Designing a nanobody against an Asticcacaulis dehydratase domain

A surface that mixes charged and nonpolar side chains poses a chemical problem. A binder must shield the nonpolar groups from water without stranding the neighboring charges, which need either water or a polar partner. The site considered here is such a surface, mostly helical, on the dihydroxy-acid/6-phosphogluconate dehydratase C-terminal domain-containing protein from Asticcacaulis. All structures and changes in binding come from computation, not experiment.

Target sequence: MTQFTQIHCQTATTASAGFAILHGSLAPEGCVVKLDGFTVDVFDGPARVFGSTRDALDGIARGRIRACDIVIIRQDGSEITAAGLQSVADALEDADIERVTVLTDARTTGSESGAIIGQVAPGAQARGPIAYVNDDDIIHIDIAARRIDVFADIDLRRATKAQKPGKITFGAGALEKYARMVTSVTNDGLL

Starting nanobody: QVQLVESGGGLVQPGGSLRLSCAASGFDIYYSRMYWVRQAPGKGPEWLSHMSMNGKNKKYTDSVKGRFTISRDNAKNTLYLQMNSLKPDDTAVYYCVAKDYLSGGKEYWGQGTQVTVSS

Folding the sequences together gives this model.
Amino acid sequence: MTQFTQIHCQTATTASAGFAILHGSLAPEGCVVKLDGFTVDVFDGPARVFGSTRDALDGIARGRIRACDIVIIRQDGSEITAAGLQSVADALEDADIERVTVLTDARTTGSESGAIIGQVAPGAQARGPIAYVNDDDIIHIDIAARRIDVFADIDLRRATKAQKPGKITFGAGALEKYARMVTSVTNDGLL
Amino acid sequence: QVQLVESGGGLVQPGGSLRLSCAASGFDIYYSRMYWVRQAPGKGPEWLSHMSMNGKNKKYTDSVKGRFTISRDNAKNTLYLQMNSLKPDDTAVYYCVAKDYLSGGKEYWGQGTQVTVSS
């Protein structure tokens, strides 16, 4: 530790913005979180998957992105730029869509503002887990524990390639997480 | 070429109404935060109202709240300002402004339309 806090307290110093590297089933080889973009350390949300920043902006305009969603923008042939990521974050704030995280396998510069998680590895083009995330998959992020997980059977999806079953194809972990969410939110015996 | 063209200005008596239009070309306002700004003679520009890209978050400055209504028609690529209960203090040049998220947040300005409120 470079003693930024002590230097900052005793001299005219700079505070480090602070980054964390998270690991988990969504990012086995890591991803980068810029800490000043987050006010909550532990959260879940349904995935909303896009192949470009244009498609994500369209999702905002059409009302397909709601509060607490995890917006995934993955490189599936299109370049994702830092300016494009920033525009999506700005458009979400402008639309007053709260607690939305933007998550991408693209490189980030570290100068972006907002709730952005970048450099998810392996990326979609390397057939990493992010390539097989579907809309409504539950993404769990625990910054304090350095974890980022997807509650879906990625291995099954990779093996079948043609299936994109969505909400009904929970793996064991995803089913357990879903049950916890239902119990903590509301009592719904019909589910 | 990107262009915003305001229309609908003119001379109106106090208490009257006008509807301003702003026709966009060269870009799609569907992906833009849209604004109305005015500049009265001898004064700096005043932001009046804006509307988010998805049209659901509309804001107004206090001096026009309740009297002015911002709206858009994405199919016609046009922004509107309905102005009711006009006062002499509303006399100004009115500008349409767009922040286009698809172009990385570039700002575009119209040339303005004159509104004069006088008895």
């Amino acid at each position: 530790m470079t003693q930024f806090t002590q230097i900052h307290c005793q001299t005219a110093t700079t505070a480090s913005a602070g980054f964390a590297i998270l690991h988990g089933s969504l990012a086995p080889e890591g991803c980068v979180v810029k800490l000043d973009g987050f006010t909550v350390d532990v959260f879940d949300g349904p995935a909303r998957v896009f192949g470009s920043t244009r498609d994500a902006l369209d999702g905002i305009a059409r009302g397909r992105i709601r509060a607490c969603d995890i917006v995934i923008i993955r490189q599936d042939g299109s370049e994702i730029t830092a300016a494009g990521l920033q525009s999506v974050a700005d458009a979400l704030e402008d639309a007053d869509i709260e607690r939305v995280t933007v998550l991408t396998d693209a490189r980030t510069t570290g100068s972006e503002s907002g709730a952005i998680i970048g450099q998810v590895a392996p990326g979609a083009q390397a057939r990493g887990p992010i390539a097989y995330v579907n809309d409504d998959d539950i993404i769990h992020i625990d910054i304090a524990a350095r974890r980022i997980d997807v509650f879906a059977d990625i291995d099954l999806r990779r093996a079948t390639k043609a299936q994109k079953p969505g909400k009904i194809t929970f793996g064991a972990g995803a089913l357990e997480k879903y049950a916890r969410m239902v119990t903590s939110v509301t009592n719904d015996g019909l589910l | 070429q990107v262009q915003l063209v305001e229309s609908g200005g003119g001379l109106v008596q106090p208490g009257g109404s006008l509807r301003l239009s702003c026709a966009a070309s060269g870009f799609d306002i569907y992906y833009s935060r849209m604004y109305w700004v005015r500049q009265a003679p001898g004064k700096g520009p005043e932001w009046l109202s804006h509307m988010s890209m998805n049209g659901k978050n509309k804001k107004y400055t206090d001096s026009v709240k309740g009297r002015f209504t911002i709206s858009r028609d994405n199919a016609k690529n046009t922004l509107y300002l309905q102005m009711n209960s006009l006062k002499p203090d509303d006399t100004a040049v009115y500008y349409c402004v767009a922040k286009d998220y698809l172009s990385g947040g570039k700002e575009y300005w119209g040339q303005g339309t004159q509104v004069t409120v006088s008895s």

Residues are numbered sequentially along each chain, not by an antibody convention. One helical stretch of the target presents L57, I60 and A61 among the charged R54, D58 and R62. Another presents S87, D90, A91, D94 and A95. The binder's CDR1 lies against the first stretch and also reaches the target's D94, while CDR2 and CDR3 touch both. Every mutation is in the binder, and each variant is built on and compared with the reference, the best design so far.

Variant 1. Changing L to Y at position 102, in CDR3, is predicted to be harmful. The binder's L102 rests against the target's R54. Tyrosine keeps that contact and adds a backbone hydrogen bond to the same residue, so the contacts do not explain the loss. The starting design remains the reference.

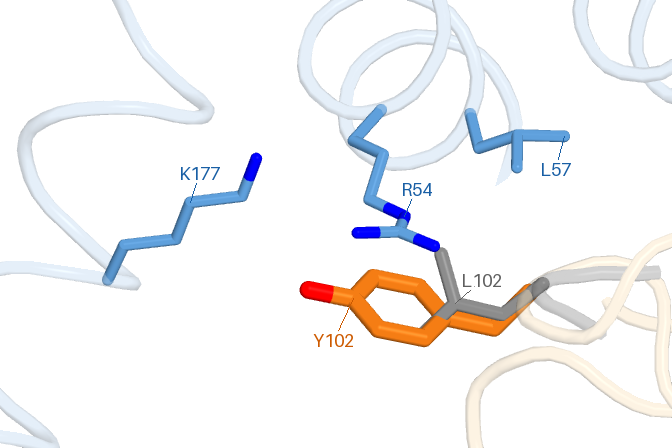
L to Y at position 102 near the target's R54, L57 and K177, with the old binder laid onto the new pose, the old side chain gray, the new one orange and target residues blue. These views use one predicted model apiece and draw its polar contacts as dashes; some don't hold up in repeat predictions, and the text doesn't count them.

Variant 2. With R to K at position 33 and K to I at position 58, predicted binding is improved. In CDR1, lysine preserves the arginine's packing and salt bridge with the target's D94. Position 58, in CDR2, has no lasting target contact in either form. Elsewhere, the binder's K99 gains a salt bridge to D94, while its S52 and M53 lose their contacts with that aspartate. Better charge pairing may explain the gain, but neither mutation can be credited alone. Both enter the reference.

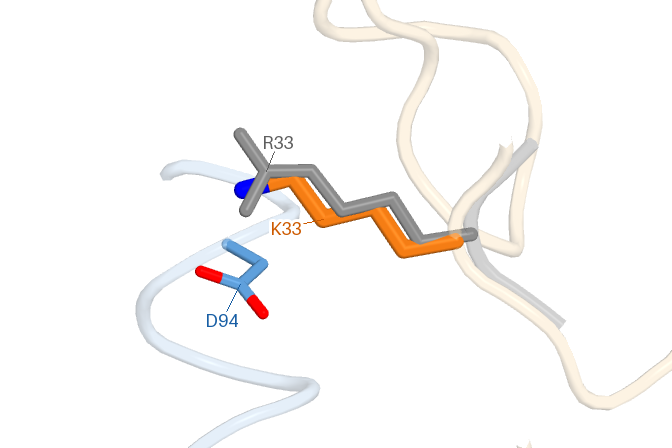
R to K at position 33, with the target's D94.

Variant 3. The combination of Y to K at position 31 and Y to H at position 101 is predicted to destabilize the complex severely. In the reference, Y31 of CDR1 lies against the target's L57 and D58 and hydrogen-bonds to R54 and D58. Y101 of CDR3 spans the target's L57, S87, D90, A91 and D94, with a hydrogen bond to D94 and a backbone hydrogen bond to S87. The variant cannot be placed reliably on the target. Both replacements probably cover L57 less well, though their effects cannot be separated.

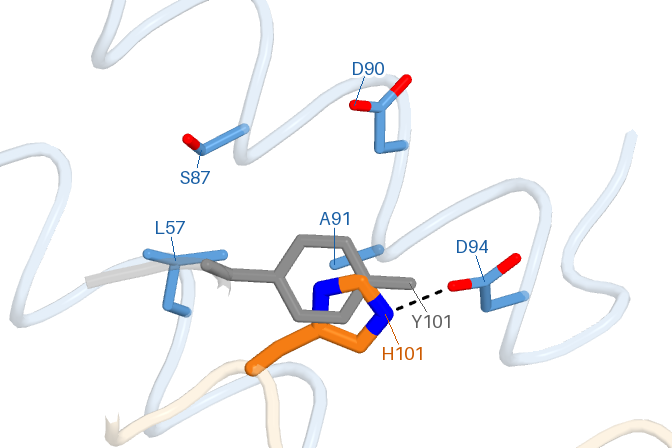
Y to H at position 101, with the target's L57, S87, D90, A91 and D94.

Variant 4. For Y to F at position 30 together with M to R at position 53, the predicted effect is strongly negative. The binder's Y30 ordinarily touches the target's A61, and M53 of CDR2 sits on L57, I60 and A61. No dependable binding geometry emerges for the variant. Forcing a charge onto that nonpolar patch is the more plausible cause, but the lost hydroxyl at position 30 may contribute.

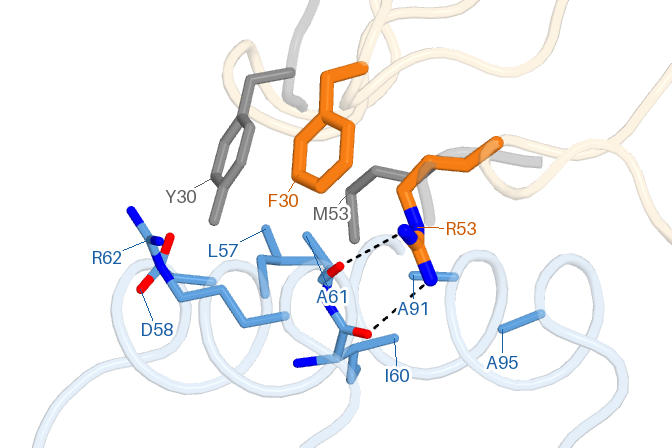
M to R at position 53 and Y to F at position 30, with target residues including L57, D58, I60 and A61.

Variant 5. Pairing K to R at position 99 with Y to F at position 101, both in CDR3, reduces predicted binding. Phenylalanine retains most of the tyrosine's packing and its backbone hydrogen bond, but no longer packs against the target's S87 or hydrogen-bonds to D94. Where K99 forms salt bridges with the target's D90 and D94, arginine reaches only D90. The binder's S52 and M53 regain contact with D94, apparently without making up for its lost partners.

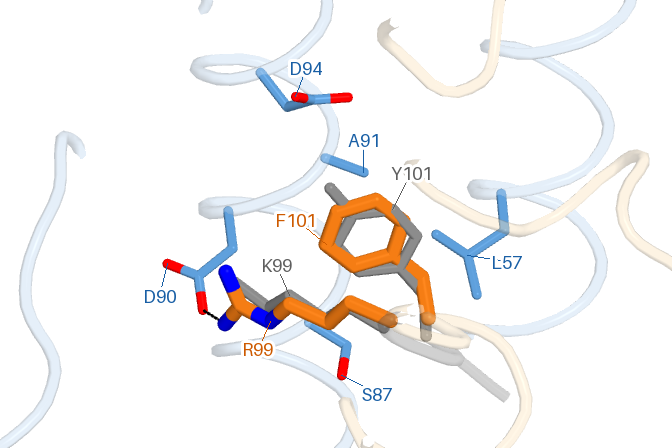
Y to F at position 101 and K to R at position 99, with the target's L57, S87, D90, A91 and D94.

Variant 6. On its own, K to R at position 99 is predicted to be harmless, though it offers no clear gain. Arginine now pairs with both D90 and D94 of the target, as lysine does. This points to the phenylalanine as the liability in variant 5 and suggests that the hydroxyl of Y101 matters. The reference keeps K99.

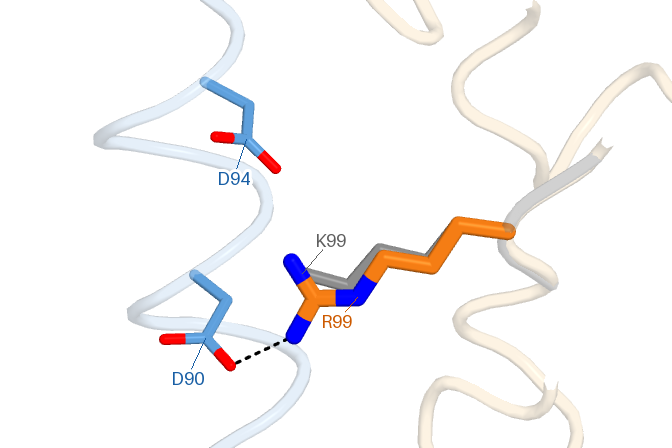
K to R at position 99 beside the target's D90 and D94, with the old binder laid onto the new pose.

Variant 7. Predicted binding is sharply reduced by M to F at position 53 with N to G at position 54. Phenylalanine still touches the target's I60 and A61, but trades L57 for A91 and makes a backbone hydrogen bond to D94. Glycine gives up the asparagine's contact with A61. The binder's S52 and N57 stop packing against the target's A95, and K99 loses its salt bridge to D94. A bulky ring beside a flexible glycine may reseat CDR2 unfavorably.

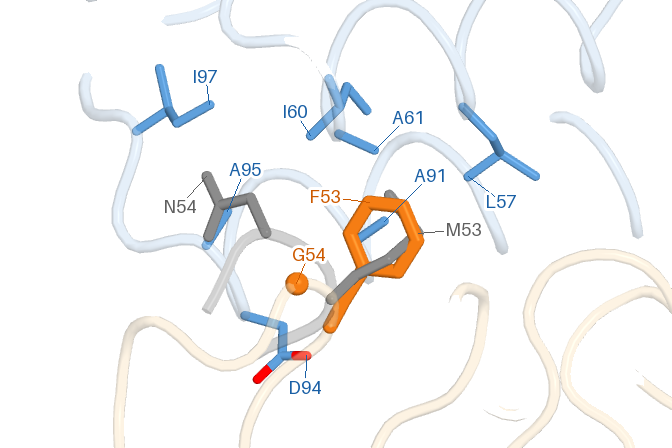
M to F at position 53 and N to G at position 54, with target residues including L57, I60, A61, A91 and D94.

Variant 8. The single mutation Y to S at position 101 is predicted to be very harmful, and the binder's placement becomes uncertain. Serine has a hydroxyl, but it is too short to stretch from the target's L57 to D94 as tyrosine does. Taken with variants 5 and 6, this suggests that the position needs both a ring to cover the surface and a hydrogen bond donor at its tip.

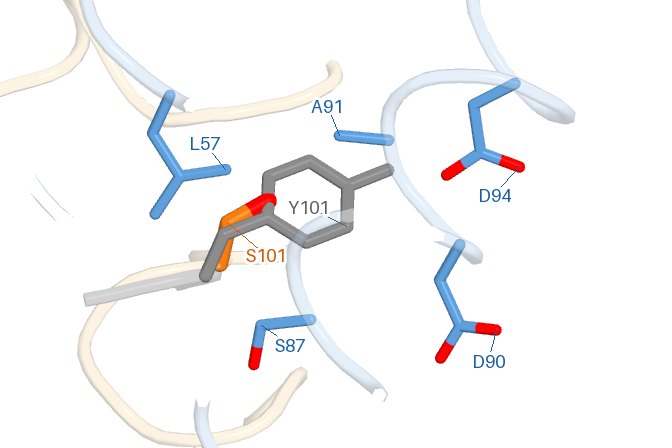
Y to S at position 101, with the target's L57, S87, D90, A91 and D94.

Variant 9. Introducing S to R at position 52 and G to P at position 104 has a large negative predicted effect. In the reference, S52 of CDR2 sits against the target's A95, and G104 of CDR3 only grazes S87. The variant yields no trustworthy arrangement of the complex. Arginine may be too large for the space, or proline may distort CDR3; the pair does not reveal which.

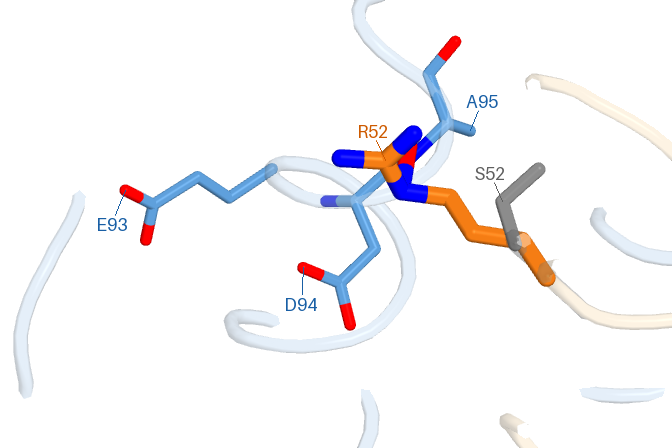
S to R at position 52, with the target's E93, D94 and A95.

Variant 10. Replacing M with I at position 53 is predicted to stabilize the complex. Isoleucine covers the same target residues, L57, I60 and A61. Its compact, branched side chain has less freedom to lose on binding and may fit this patch more snugly. CDR1 also adjusts: Y30 now lies against the target's D58 and hydrogen-bonds to it, while Y31 gives up its hydrogen bond to D58 and packs against R54. This variant becomes the reference.

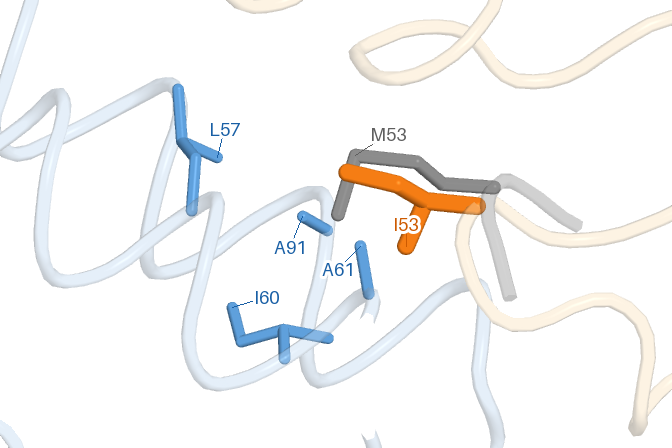
M to I at position 53, with the target's L57, I60, A61 and A91.

Variant 11. After K to R at position 56, in CDR2, predicted binding is essentially unchanged. The lysine has no persistent target contact, and arginine merely brushes the target's G63, as might be expected of a like-for-like exchange at the rim. The binder's Y30 gains a hydrogen bond to the target's R62 without evident benefit. The reference stays as it is.

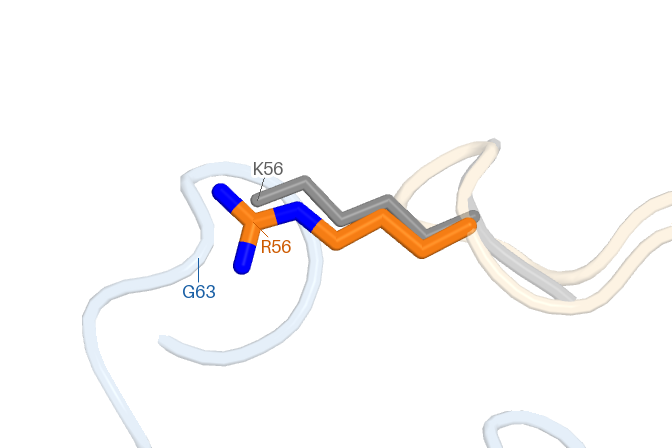
K to R at position 56, with the target's G63.

Variant 12. Combining Y to F at position 31 with K to R at position 56 is predicted to be helpful. Phenylalanine lies against the target's R54, L57 and D58, just as tyrosine does, and R56 makes no stable contact. Because the arginine alone makes little difference in variant 11, the gain probably comes from F31. The hydroxyl of Y31 has no target partner in the reference, so removing it may spare the cost of taking a polar group out of water. Both mutations are carried forward.

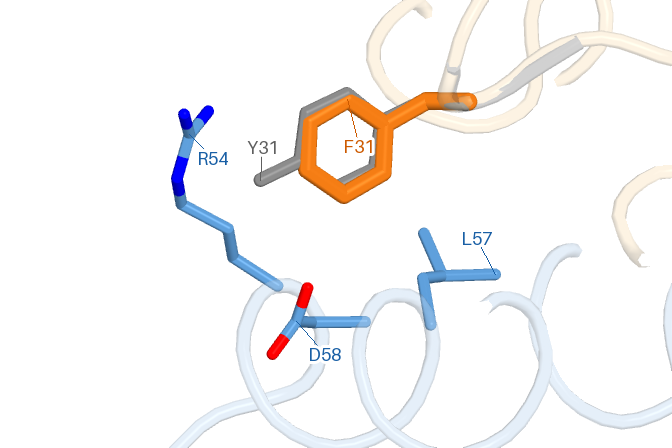
Y to F at position 31, with the target's R54, L57 and D58.

Variant 13. The predicted effect of Y to T at position 30 with K to N at position 33 is negative. Threonine loses the tyrosine's packing and hydrogen bond with the target's D58 and only just reaches A61. Neutral asparagine scarcely meets D94 and cannot replace the lysine's salt bridge. The binder's I53 also loses contact with the target's I60, and Y101 stops packing against S87. Either shorter side chain could loosen the interface.

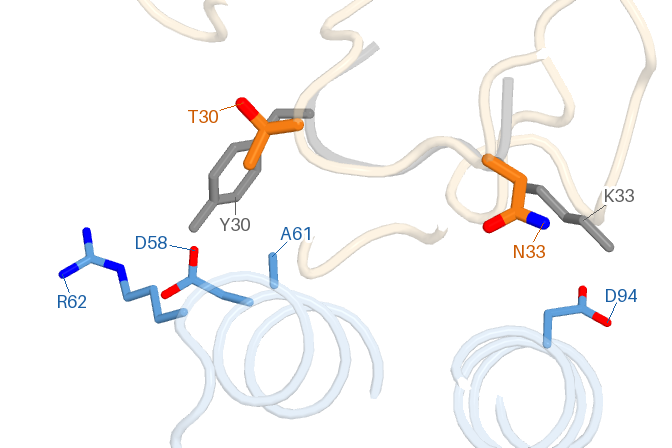
Y to T at position 30 and K to N at position 33, with the target's D58, A61, R62 and D94.

Variant 14. Together, S to D at position 52 and L to D at position 102 are predicted to destabilize the complex greatly. Both aspartates keep the earlier packing, position 52 against the target's A95 and position 102 against R54. D102 even adds a salt bridge to R54, and the binder's N57 gains a hydrogen bond to the target's D96. These gains do not account for the result. Repulsion between D52 and the target's nearby D94 is one possibility, as is the cost of partly burying either new charge.

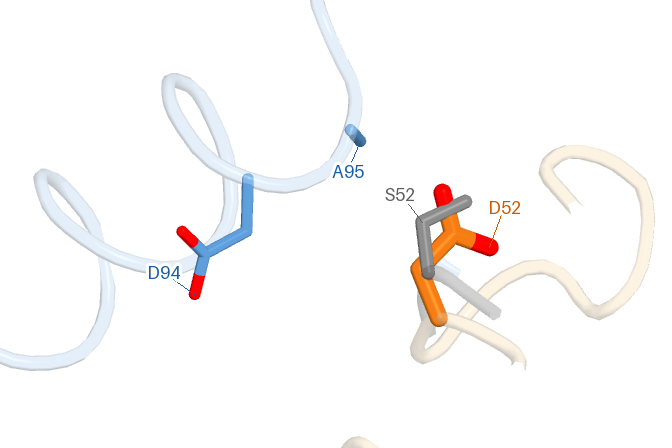
S to D at position 52, with the target's D94 and A95.

Variant 15. Mutating N to R at position 54 reduces predicted binding. The binder's asparagine rests on the target's A61, whereas the longer arginine lies against A95. The binder's K59 gains a salt bridge to the target's D96, but its N57 loses a hydrogen bond to the backbone of D94. The original seating of CDR2 seems to be worth more than an added charge pair at the edge.

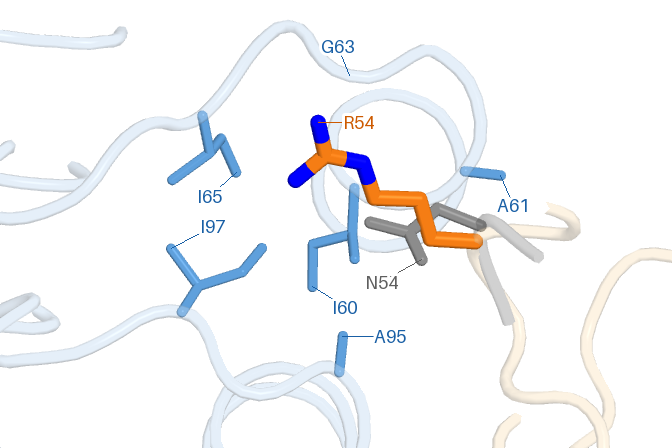
N to R at position 54, with target residues including I60, A61 and A95.

Variant 16. With N to L at position 54 and Y to W at position 101, the predicted effect is strongly negative. The model no longer settles on a credible complex, so neither the asparagine's contact with the target's A61 nor the tyrosine's span from L57 to D94 is assured. Tryptophan is wider and carries its hydrogen bond donor in a different place, which may spoil the fit, but leucine could share the blame.

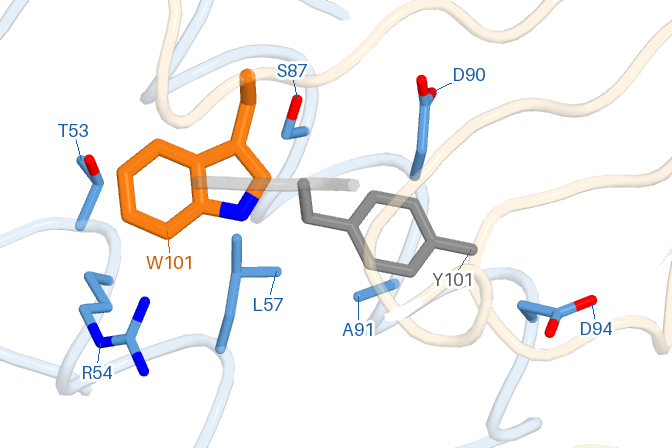
Y to W at position 101, with target residues including L57, S87, D90, A91 and D94.

The best design is variant 12, which carries F31, K33, I53, R56 and I58. Its predicted binding is greatly improved over the start, and its interface is modelled with confidence.

Final nanobody: QVQLVESGGGLVQPGGSLRLSCAASGFDIYFSKMYWVRQAPGKGPEWLSHMSINGRNIKYTDSVKGRFTISRDNAKNTLYLQMNSLKPDDTAVYYCVAKDYLSGGKEYWGQGTQVTVSS

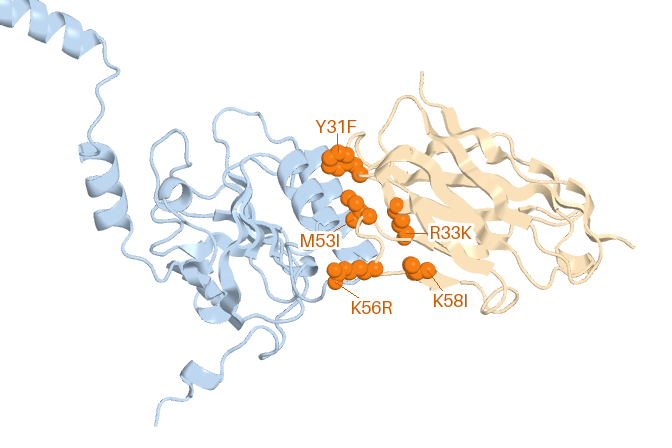
The final complex, with the target pale blue, the binder pale orange and side chains that differ from the start shown as orange spheres.

The predictions favor a binder that covers the target's nonpolar patch closely and supplies partners for the adjoining aspartates. Tyrosine at binder position 101 is central, laying its ring across the target's L57 and A91 and hydrogen-bonding to D94; every variant that replaces it fares worse. Isoleucine at position 53 suits the target's L57, I60 and A61. Position 31 favors a plain aromatic ring against R54, L57 and D58, while tyrosine at position 30 provides a hydrogen bond to D58. Around the target's D94, the favored arrangement has lysine at position 33, lysine or arginine at 99, and the binder's N57 bonded to the target backbone.

The predictions also favor keeping the binder's small S52, polar N54 and aliphatic L102. They argue against shortening the side chains that reach the aspartates and against adding charge or bulk at positions 52 to 54, although much of that evidence comes from paired mutations. An extra hydrogen bond or salt bridge at the rim is not, by itself, a sign of better predicted binding.